# Fitting a nanobody to a colicin surface

A methionine juts from a helix of this bacterial colicin, with a glutamate one turn away on either side. A 117-residue nanobody is modelled against this helix and the neighbouring strand.

Target sequence: MKSIPHWLRIWIQSALIGEIYPSIRAIAVKFTDSKEFTLRYYLEKEPTDFDRESCSMVMTEILANTSSKEEIKKVKEECFFSDKLLRDIDVLDGLVFARREYEIEK

Starting nanobody: EVQLVESGGGLVQPGRSLTLSCAASGSISDRHVMGWYRQAPGKQRELVAAIIRERIKYADSVKGRFTISRDNAKNSIYLQMNSLRPEDTALYYCAREGYSEYDWFYWGQGTQVTVSS

Here is the predicted structure of the unmutated complex.
């Protein structure tokens, strides 16, 4: 059964408080049985240094909760532009944020 | 490999100030997240401050009292700690995000800060 553990979902949600900005369309996460964690931003425009830095800061806050590699062994940060409908993006193991999109729902 | 060395800890009275320094042996360019963490005995390590480029984040408990800064020429980051309180007593660590997508931190050895009368 592959799902985001309750403790990790709490860490992710806490780290996102105050970190969401308008060009973020969605944030997807993946956590494998081998404890590899992926944080993926879907952006409405081509990623800039600001976007990559923002993703890195959120990852840092998530990892601040761990005291060893027993909880999270490896991490990956991804920032992608996407113009797909949100229903068509790869949500990985699930979304932790989705922007409301009235103009794109078709 | 990055090695990080903290300094500047000590025993101080409440309300006083200290400056912590962290010197790195490898590049700490403004494209890597650098930060200060602290851990009191028997407690979890917590983020104190983090910096990447011009972006800074502080823990709520230190906001307005602590200032993180970076000096790329000296390959160093600093933590200016003002208005120190007994609850700031901890071992303070410098950290930098790793070079690979799967390594996430390099840690220093820590420097002790003790705030007491």
């Amino acid at each position: 059964m592959k799902s985001i553990p309750h403790w990790l979902r709490i860490w992710i949600q806490s780290a996102l408080i105050g970190e969401i900005y308008p060009s973020i369309r969605a944030i997807a996460v993946k956590f494998t049985d081998s404890k590899e964690f992926t944080l993926r931003y879907y952006l409405e425009k081509e990623p800039t240094d600001f976007d990559r830095e923002s993703c890195s800061m959120v990852m840092t806050e998530i990892l601040a909760n761990t005291s060893s590699k027993e909880e999270i062994k490896k991490v990956k940060e991804e920032c992608f532009f996407s113009d797909k409908l949100l229903r068509d993006i790869d949500v990985l193991d699930g979304l932790v944020f989705a922007r409301r999109e009235y103009e794109i729902e078709k | 490999e990055v090695q990080l060395v903290e300094s500047g800890g000590g025993l101080v009275q409440p309300g006083r100030s200290l400056t912590l320094s962290c010197a790195a042996s490898g590049s700490i360019s403004d494209r890597h997240v650098m930060g200060w963490y602290r851990q009191a005995p028997g407690k979890q390590r917590e983020l104190v401050a983090a910096i990447i480029r011009e972006r800074i984040k502080y823990a709520d408990s230190v906001k307005g009292r602590f200032t993180i800064s970076r000096d790329n020429a000296k390959n160093s980051i600093y933590l200016q700690m003002n208005s120190l309180r007994p609850e700031d007593t901890a071992l303070y660590y410098c950290a930098r995000e790793g070079y690979s997508e799967y390594d996430w931190f390099y840690w220093g050895q820590g420097t002790q800060v003790t705030v007491s009368s």

All structures and outcomes here come from computer prediction rather than measurement, so real binding may differ. Numbering is sequential along each chain, not by an antibody scheme.

That methionine, target M57, initially meets binder V33 and A50, in the binding loops CDR1 and CDR2. CDR2 also forms salt bridges with target E19, E53 and E61, while CDR3 covers target L63. Each variant mutates the nanobody, starting from the best design so far, and only improvements are carried forward.

## 1. Y99→F

Binder Y99, in CDR3, has no stable contact with the target. With phenylalanine there, the model finds binding about as likely as before. F99 rests against target V75 and E77, but these contacts bring no clear benefit, and the starting design stays.

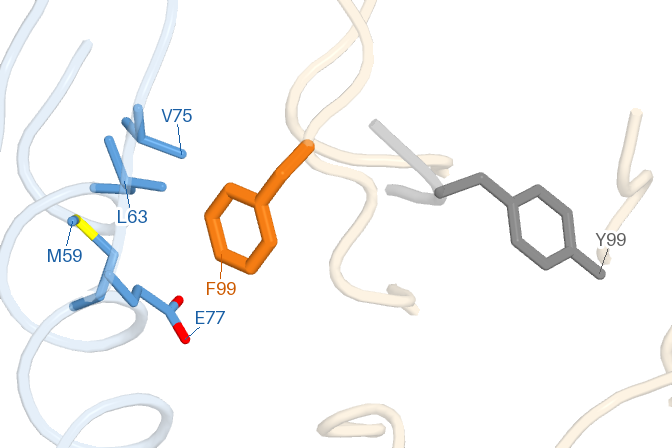
Y99→F near target M59, L63, V75 and E77, with the old side chain gray, the new one orange and target residues blue. Here and below, any dashes link polar atoms that lie close in one sampled model; the discussion ignores those that don't recur across predictions.

## 2. I52→Y

In CDR2, I52 lies against target E53. The tyrosine variant is far less likely to bind, by the model. No reliable placement emerges, possibly because the larger ring cannot fit so near the helix.

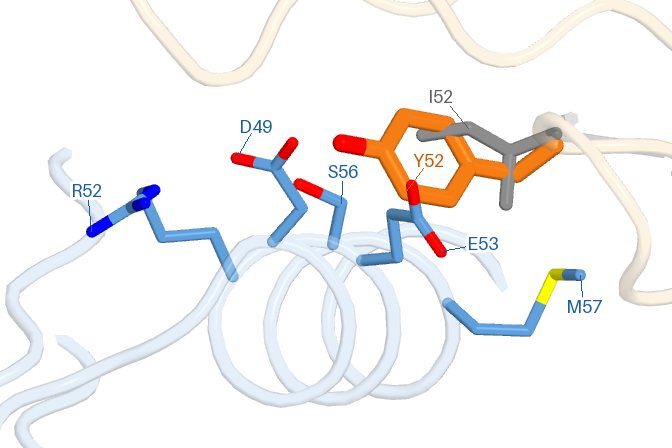
I52→Y overlaid on the earlier pose, near target E53, S56 and M57.

## 3. E54→G/Y99→F/W104→L

Binder E54 (CDR2) and Y99 lack stable contacts, whereas W104 (CDR3) touches target L63, K69 and V75. Predicted binding becomes far less likely. The complex is too uncertain to interpret, and the effects of a more flexible CDR2 and a smaller CDR3 side chain cannot be separated.

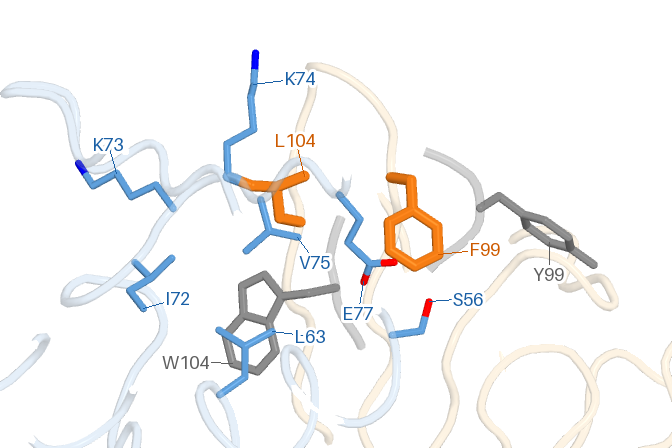
W104→L and Y99→F near target L63, V75 and E77.

## 4. Y102→P

Y102, in CDR3, makes no lasting target contact. Proline leaves the modelled chance of binding essentially unchanged and is not kept. It finds no partner either, suggesting that this side chain contributes little.

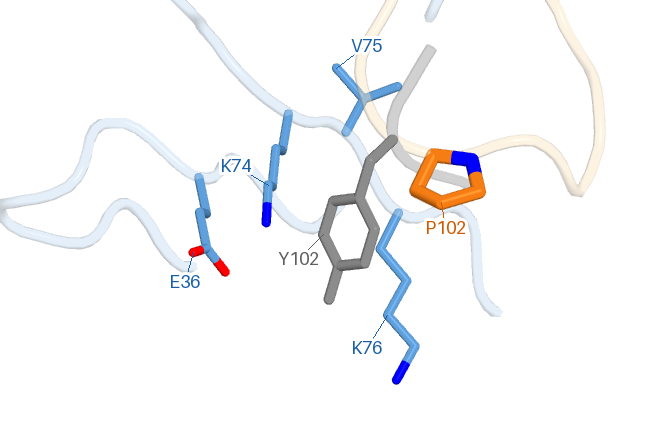
Y102→P near target E36, K74, V75 and K76.

## 5. A50→R/R53→A/I56→L

Within CDR2, A50 sits against target M57, I56 grazes that methionine, and R53 forms a salt bridge with target E53. The model rates this variant far less likely to bind. It cannot be placed with confidence; arginine may crowd the methionine, though no mutation is tested alone.

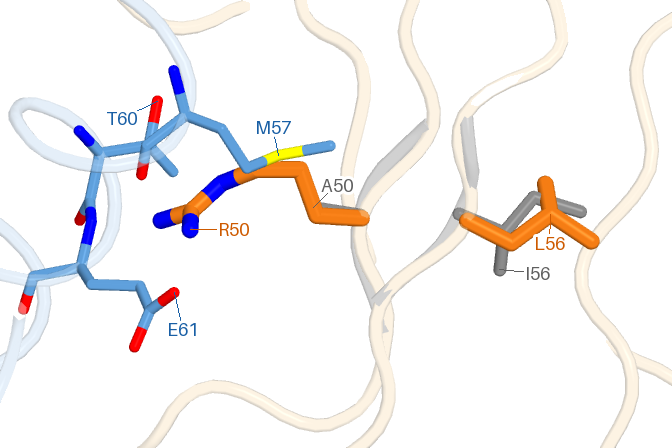
A50→R and I56→L overlaid on the earlier pose, near target M57, T60 and E61.

## 6. I52→Y/K57→R/E101→R

Binder I52 touches target E53, K57 (CDR2) pairs with target E19 and E61, and E101 (CDR3) skims target V75 and K76. Binding is far less likely in the prediction. No dependable complex appears, and tyrosine 52 could account for that, given variant 2.

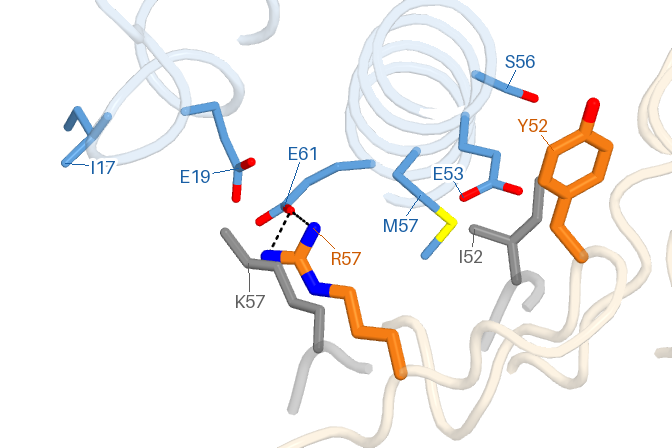
K57→R and I52→Y near target E19, E53, M57 and E61.

## 7. R53→G/Y99→F/S100→D

Binder R53 pairs with target E53, while Y99 and S100 in CDR3 have no regular partners. By the model, this variant is far more likely to bind, and it becomes the best design so far.

F99 settles against target M59, L63 and V75, a hydrophobic patch suited to its nonpolar ring. D100 makes a backbone hydrogen bond to target K69, G53 only brushes target E53, and framework Y37 leaves target A64. Since Y99→F alone changed little, the gain probably needs at least one of its companions.

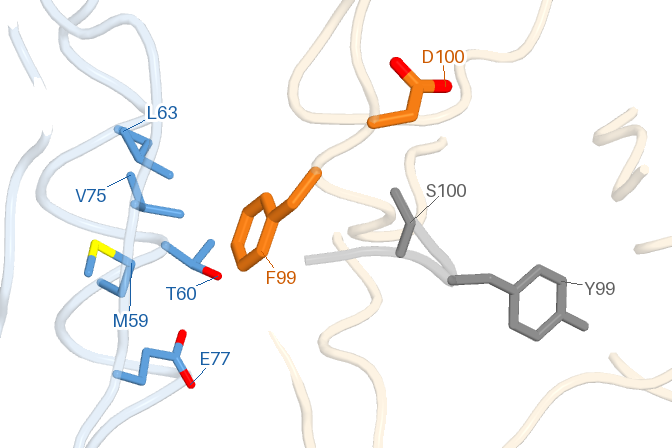
Y99→F and S100→D near target M59, L63 and V75, with the old binder overlaid on the new pose.

## 8. R55→I/D100→W/W104→M

In CDR2, R55 touches target F50 and E53, hydrogen-bonds to S54 and pairs with E19. Binder D100 bonds to target K69, and W104 spans target L63, K69 and I72 through V75. The predicted likelihood of binding holds about level, so nothing is kept.

I55 covers target F50, E53, S54 and M57, M104 meets target L63, K74 and V75, and W100 has no stable partner. Nonpolar packing may offset the lost polar bonds.

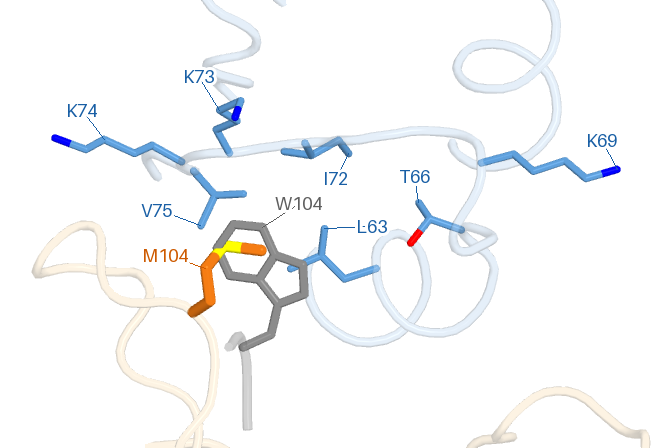
W104→M near target L63, K69, K74 and V75.

## 9. R31→W/W104→L/F105→Q

R31, in CDR1, forms a salt bridge with target D49. In CDR3, W104 covers target L63 and the nearby loop and strand, while F105 touches target T60 and L63. The variant comes out far less likely to bind, with no trustworthy modelled arrangement. Removing both rings from target L63 may contribute, as may losing the salt bridge.

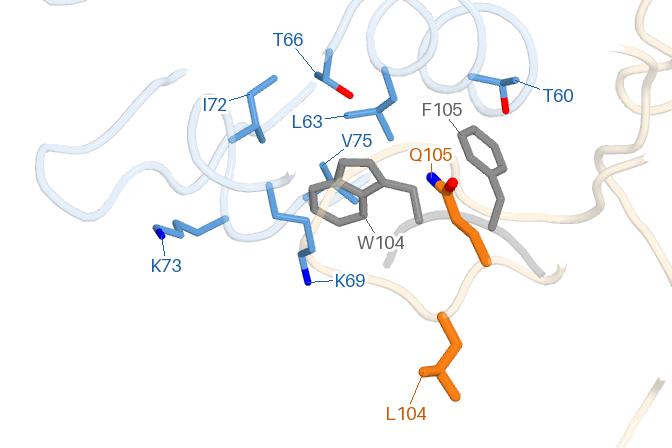
W104→L and F105→Q overlaid on the earlier pose, near target T60, L63 and V75.

## 10. D103→R

D103, in CDR3, only grazes target K69. Reversing its charge makes binding far less likely, according to the model.

Yet R103 pairs with target E77, hydrogen-bonds to target T60 and the S56 backbone, and touches target M59 and V75. Meanwhile, binder F99 loses target L63, V33 loses target M57, and K57 loses a hydrogen bond to target I17. Arginine appears to gain its contacts by displacing better ones.

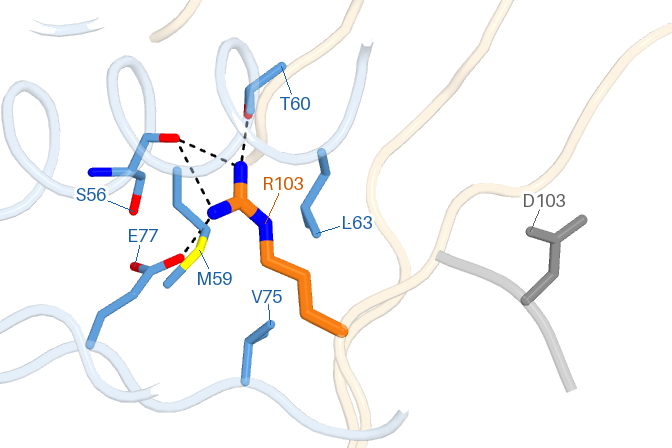
D103→R near target S56, M59, T60 and E77, with the old binder overlaid on the new pose.

## 11. F99→Y/D103→M/W104→D

Binder F99 and W104 both cover target L63 and V75, while D103 brushes target K69. The computed chance of binding drops sharply. There is no reliable structure to inspect, but aspartate would plausibly be costly to bury against this hydrophobic patch.

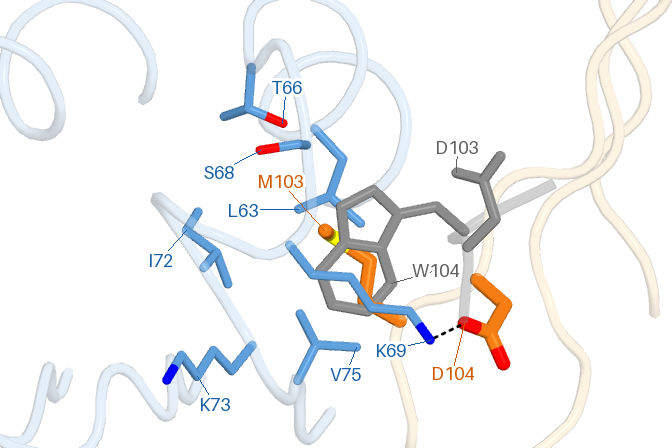
W104→D and D103→M near target L63, K69 and V75.

## 12. W104→L

Binder W104 stretches across target L63, K69 and I72 through V75. With leucine, the model judges binding more likely, making this the best design so far.

L104 keeps only target L63, K74 and V75, and binder D100 loses its hydrogen bond. A compact hydrophobic group may simply fit more comfortably. Variants 3 and 9 also carried this leucine, so its effect seems to depend on the residues accompanying it.

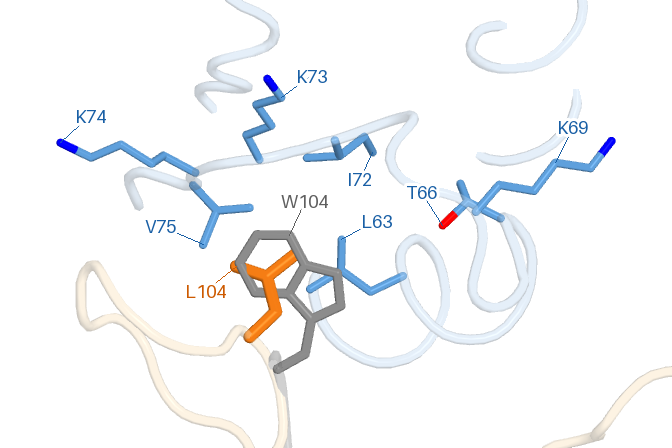
W104→L near target L63, K69, K74 and V75.

## 13. F105→A

Binder F105 rests on target T60 and L63. Trimmed to alanine, the design is predicted to be far less likely to bind. A105 makes no stable contact, and F99 loses target M59 and V75, suggesting that the ring at 105 also helps position CDR3.

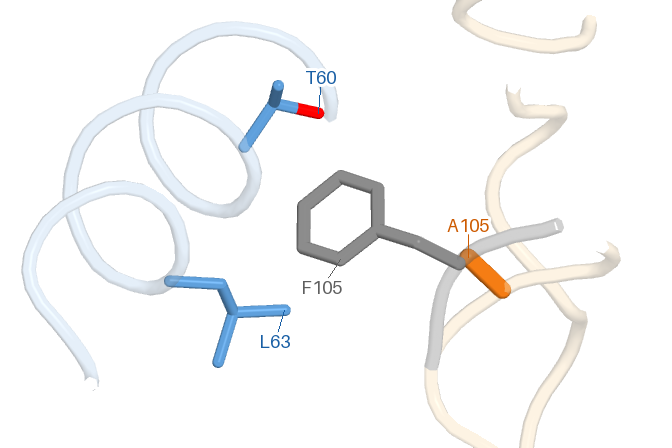
F105→A near target T60 and L63.

## 14. L104→I

Binder L104 touches target L63, K74 and V75. Its isomer makes binding less likely, by the model. I104 keeps target L63 but trades the strand for loop residues I72 and K73, while binder D103 gains a salt bridge to target K69. Branching nearer the backbone may steer the side chain away from the strand.

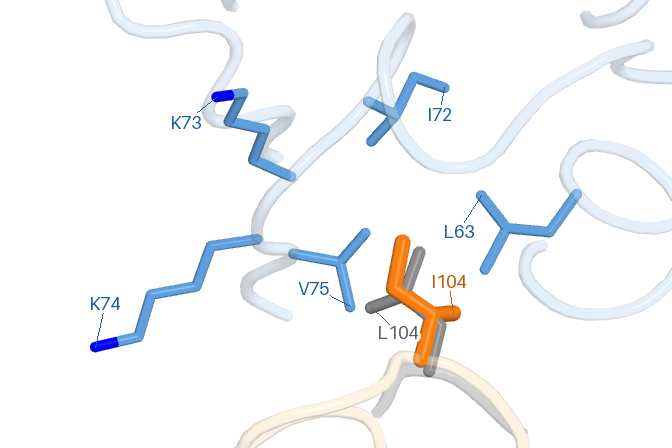
L104→I near target L63 and I72 through V75.

## 15. E101→W

Binder E101 now has no consistent target contact. The model considers the tryptophan variant less likely to bind. W101 has no partner either, so contacts do not explain the decline.

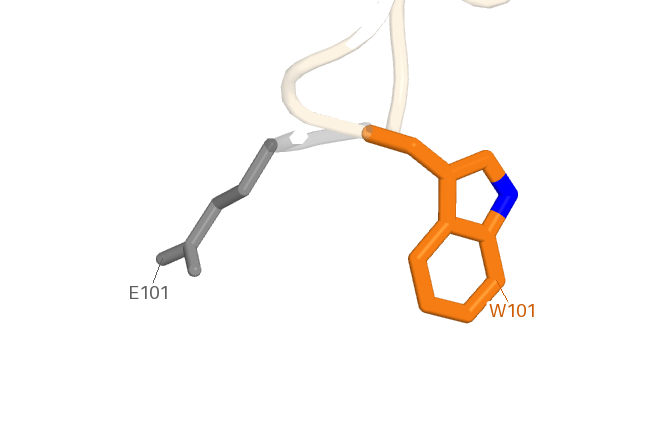
E101→W, with no target residue close enough to draw.

## 16. K57→F/F99→H/F105→Y

Binder K57 pairs with target E19 and E61, F99 touches target M59, V75 and E77, and F105 meets target T60 and L63. Together, the mutations lower the predicted likelihood of binding.

F57 still touches target M57 and E61 but cannot form salt bridges. H99 disengages, Y105 keeps only target L63, and V33 loses target M57. Any of these losses could matter.

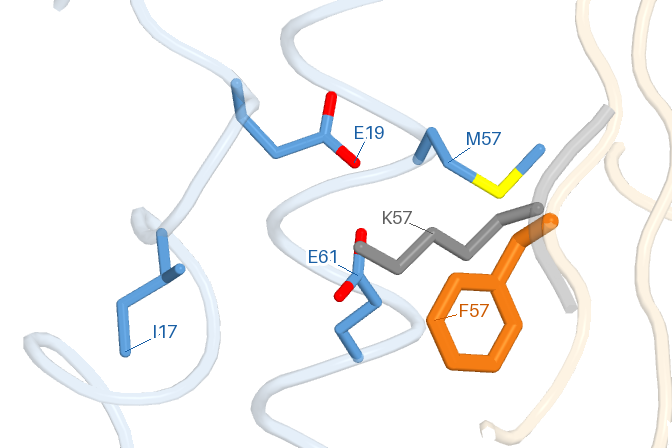
K57→F near target I17, E19, M57 and E61.

## 17. I52→Y

Binder I52 still lies against target E53, now with glycine as its neighbour. Tyrosine again leaves the design far less likely to bind in the model. No convincing complex forms, consistent with crowding that a smaller neighbour cannot relieve.

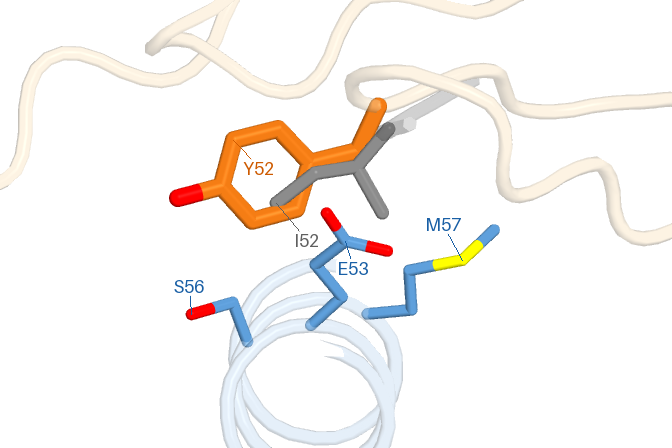
I52→Y near target E53, S56 and M57.

## 18. D30→Y/E54→D/L104→V

Binder D30 (CDR1) and E54 both skim target E53, while L104 meets target L63, K74 and V75. Binding is computed to be far less likely. Y30 and D54 remain marginal, and V104 retains only target L63. Valine may be too short to reach the strand, though its effect is not isolated.

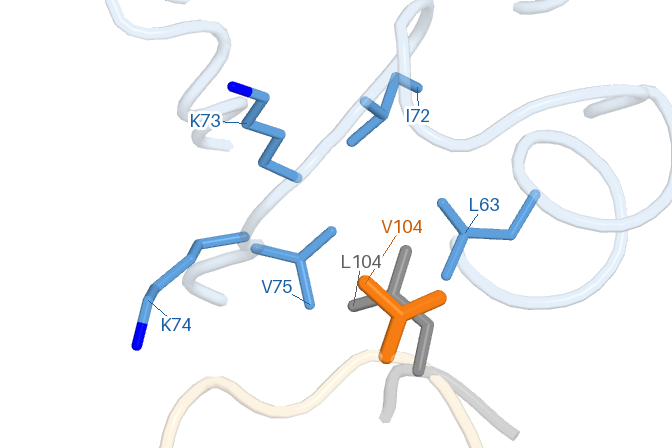
L104→V near target L63 and I72 through V75.

## What this target wants

The best design overall is variant 12, carrying R53→G/Y99→F/S100→D/W104→L. By the model, it is far more likely to bind than the starting nanobody, although confidence in its interface is only moderate.

Final sequence: EVQLVESGGGLVQPGRSLTLSCAASGSISDRHVMGWYRQAPGKQRELVAAIIGERIKYADSVKGRFTISRDNAKNSIYLQMNSLRPEDTALYYCAREGFDEYDLFYWGQGTQVTVSS

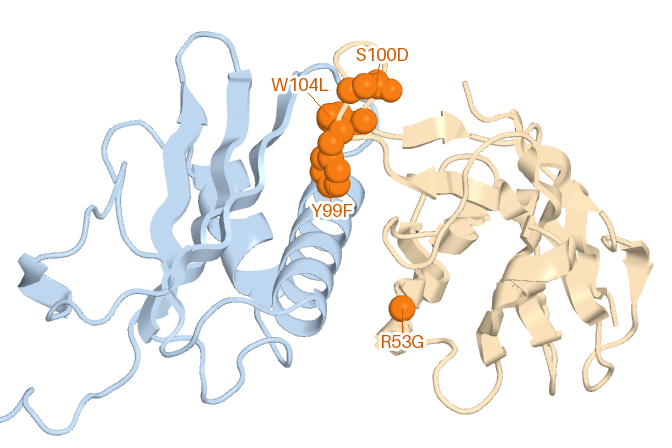
The final complex, with the target pale blue, the binder pale orange and side chains that differ from the start as orange spheres.

The predictions favor hydrophobic CDR3 side chains over target M59, T60, L63 and V75: phenylalanines at 99 and 105, and leucine at 104. Along the helix, they favor compact nonpolar residues at binder positions 33, 50 and 52, with K57 supplying a positive charge for target E19 and E61. Binder R55 covers target F50 and S54, though isoleucine is tolerated there in one combination.

They disfavor tyrosine at binder position 52, tryptophan at 101, arginine at 103, isoleucine and perhaps valine at 104, and removal of the ring at 105. Preserving the fit on the hydrophobic patch appears to matter more than adding contacts.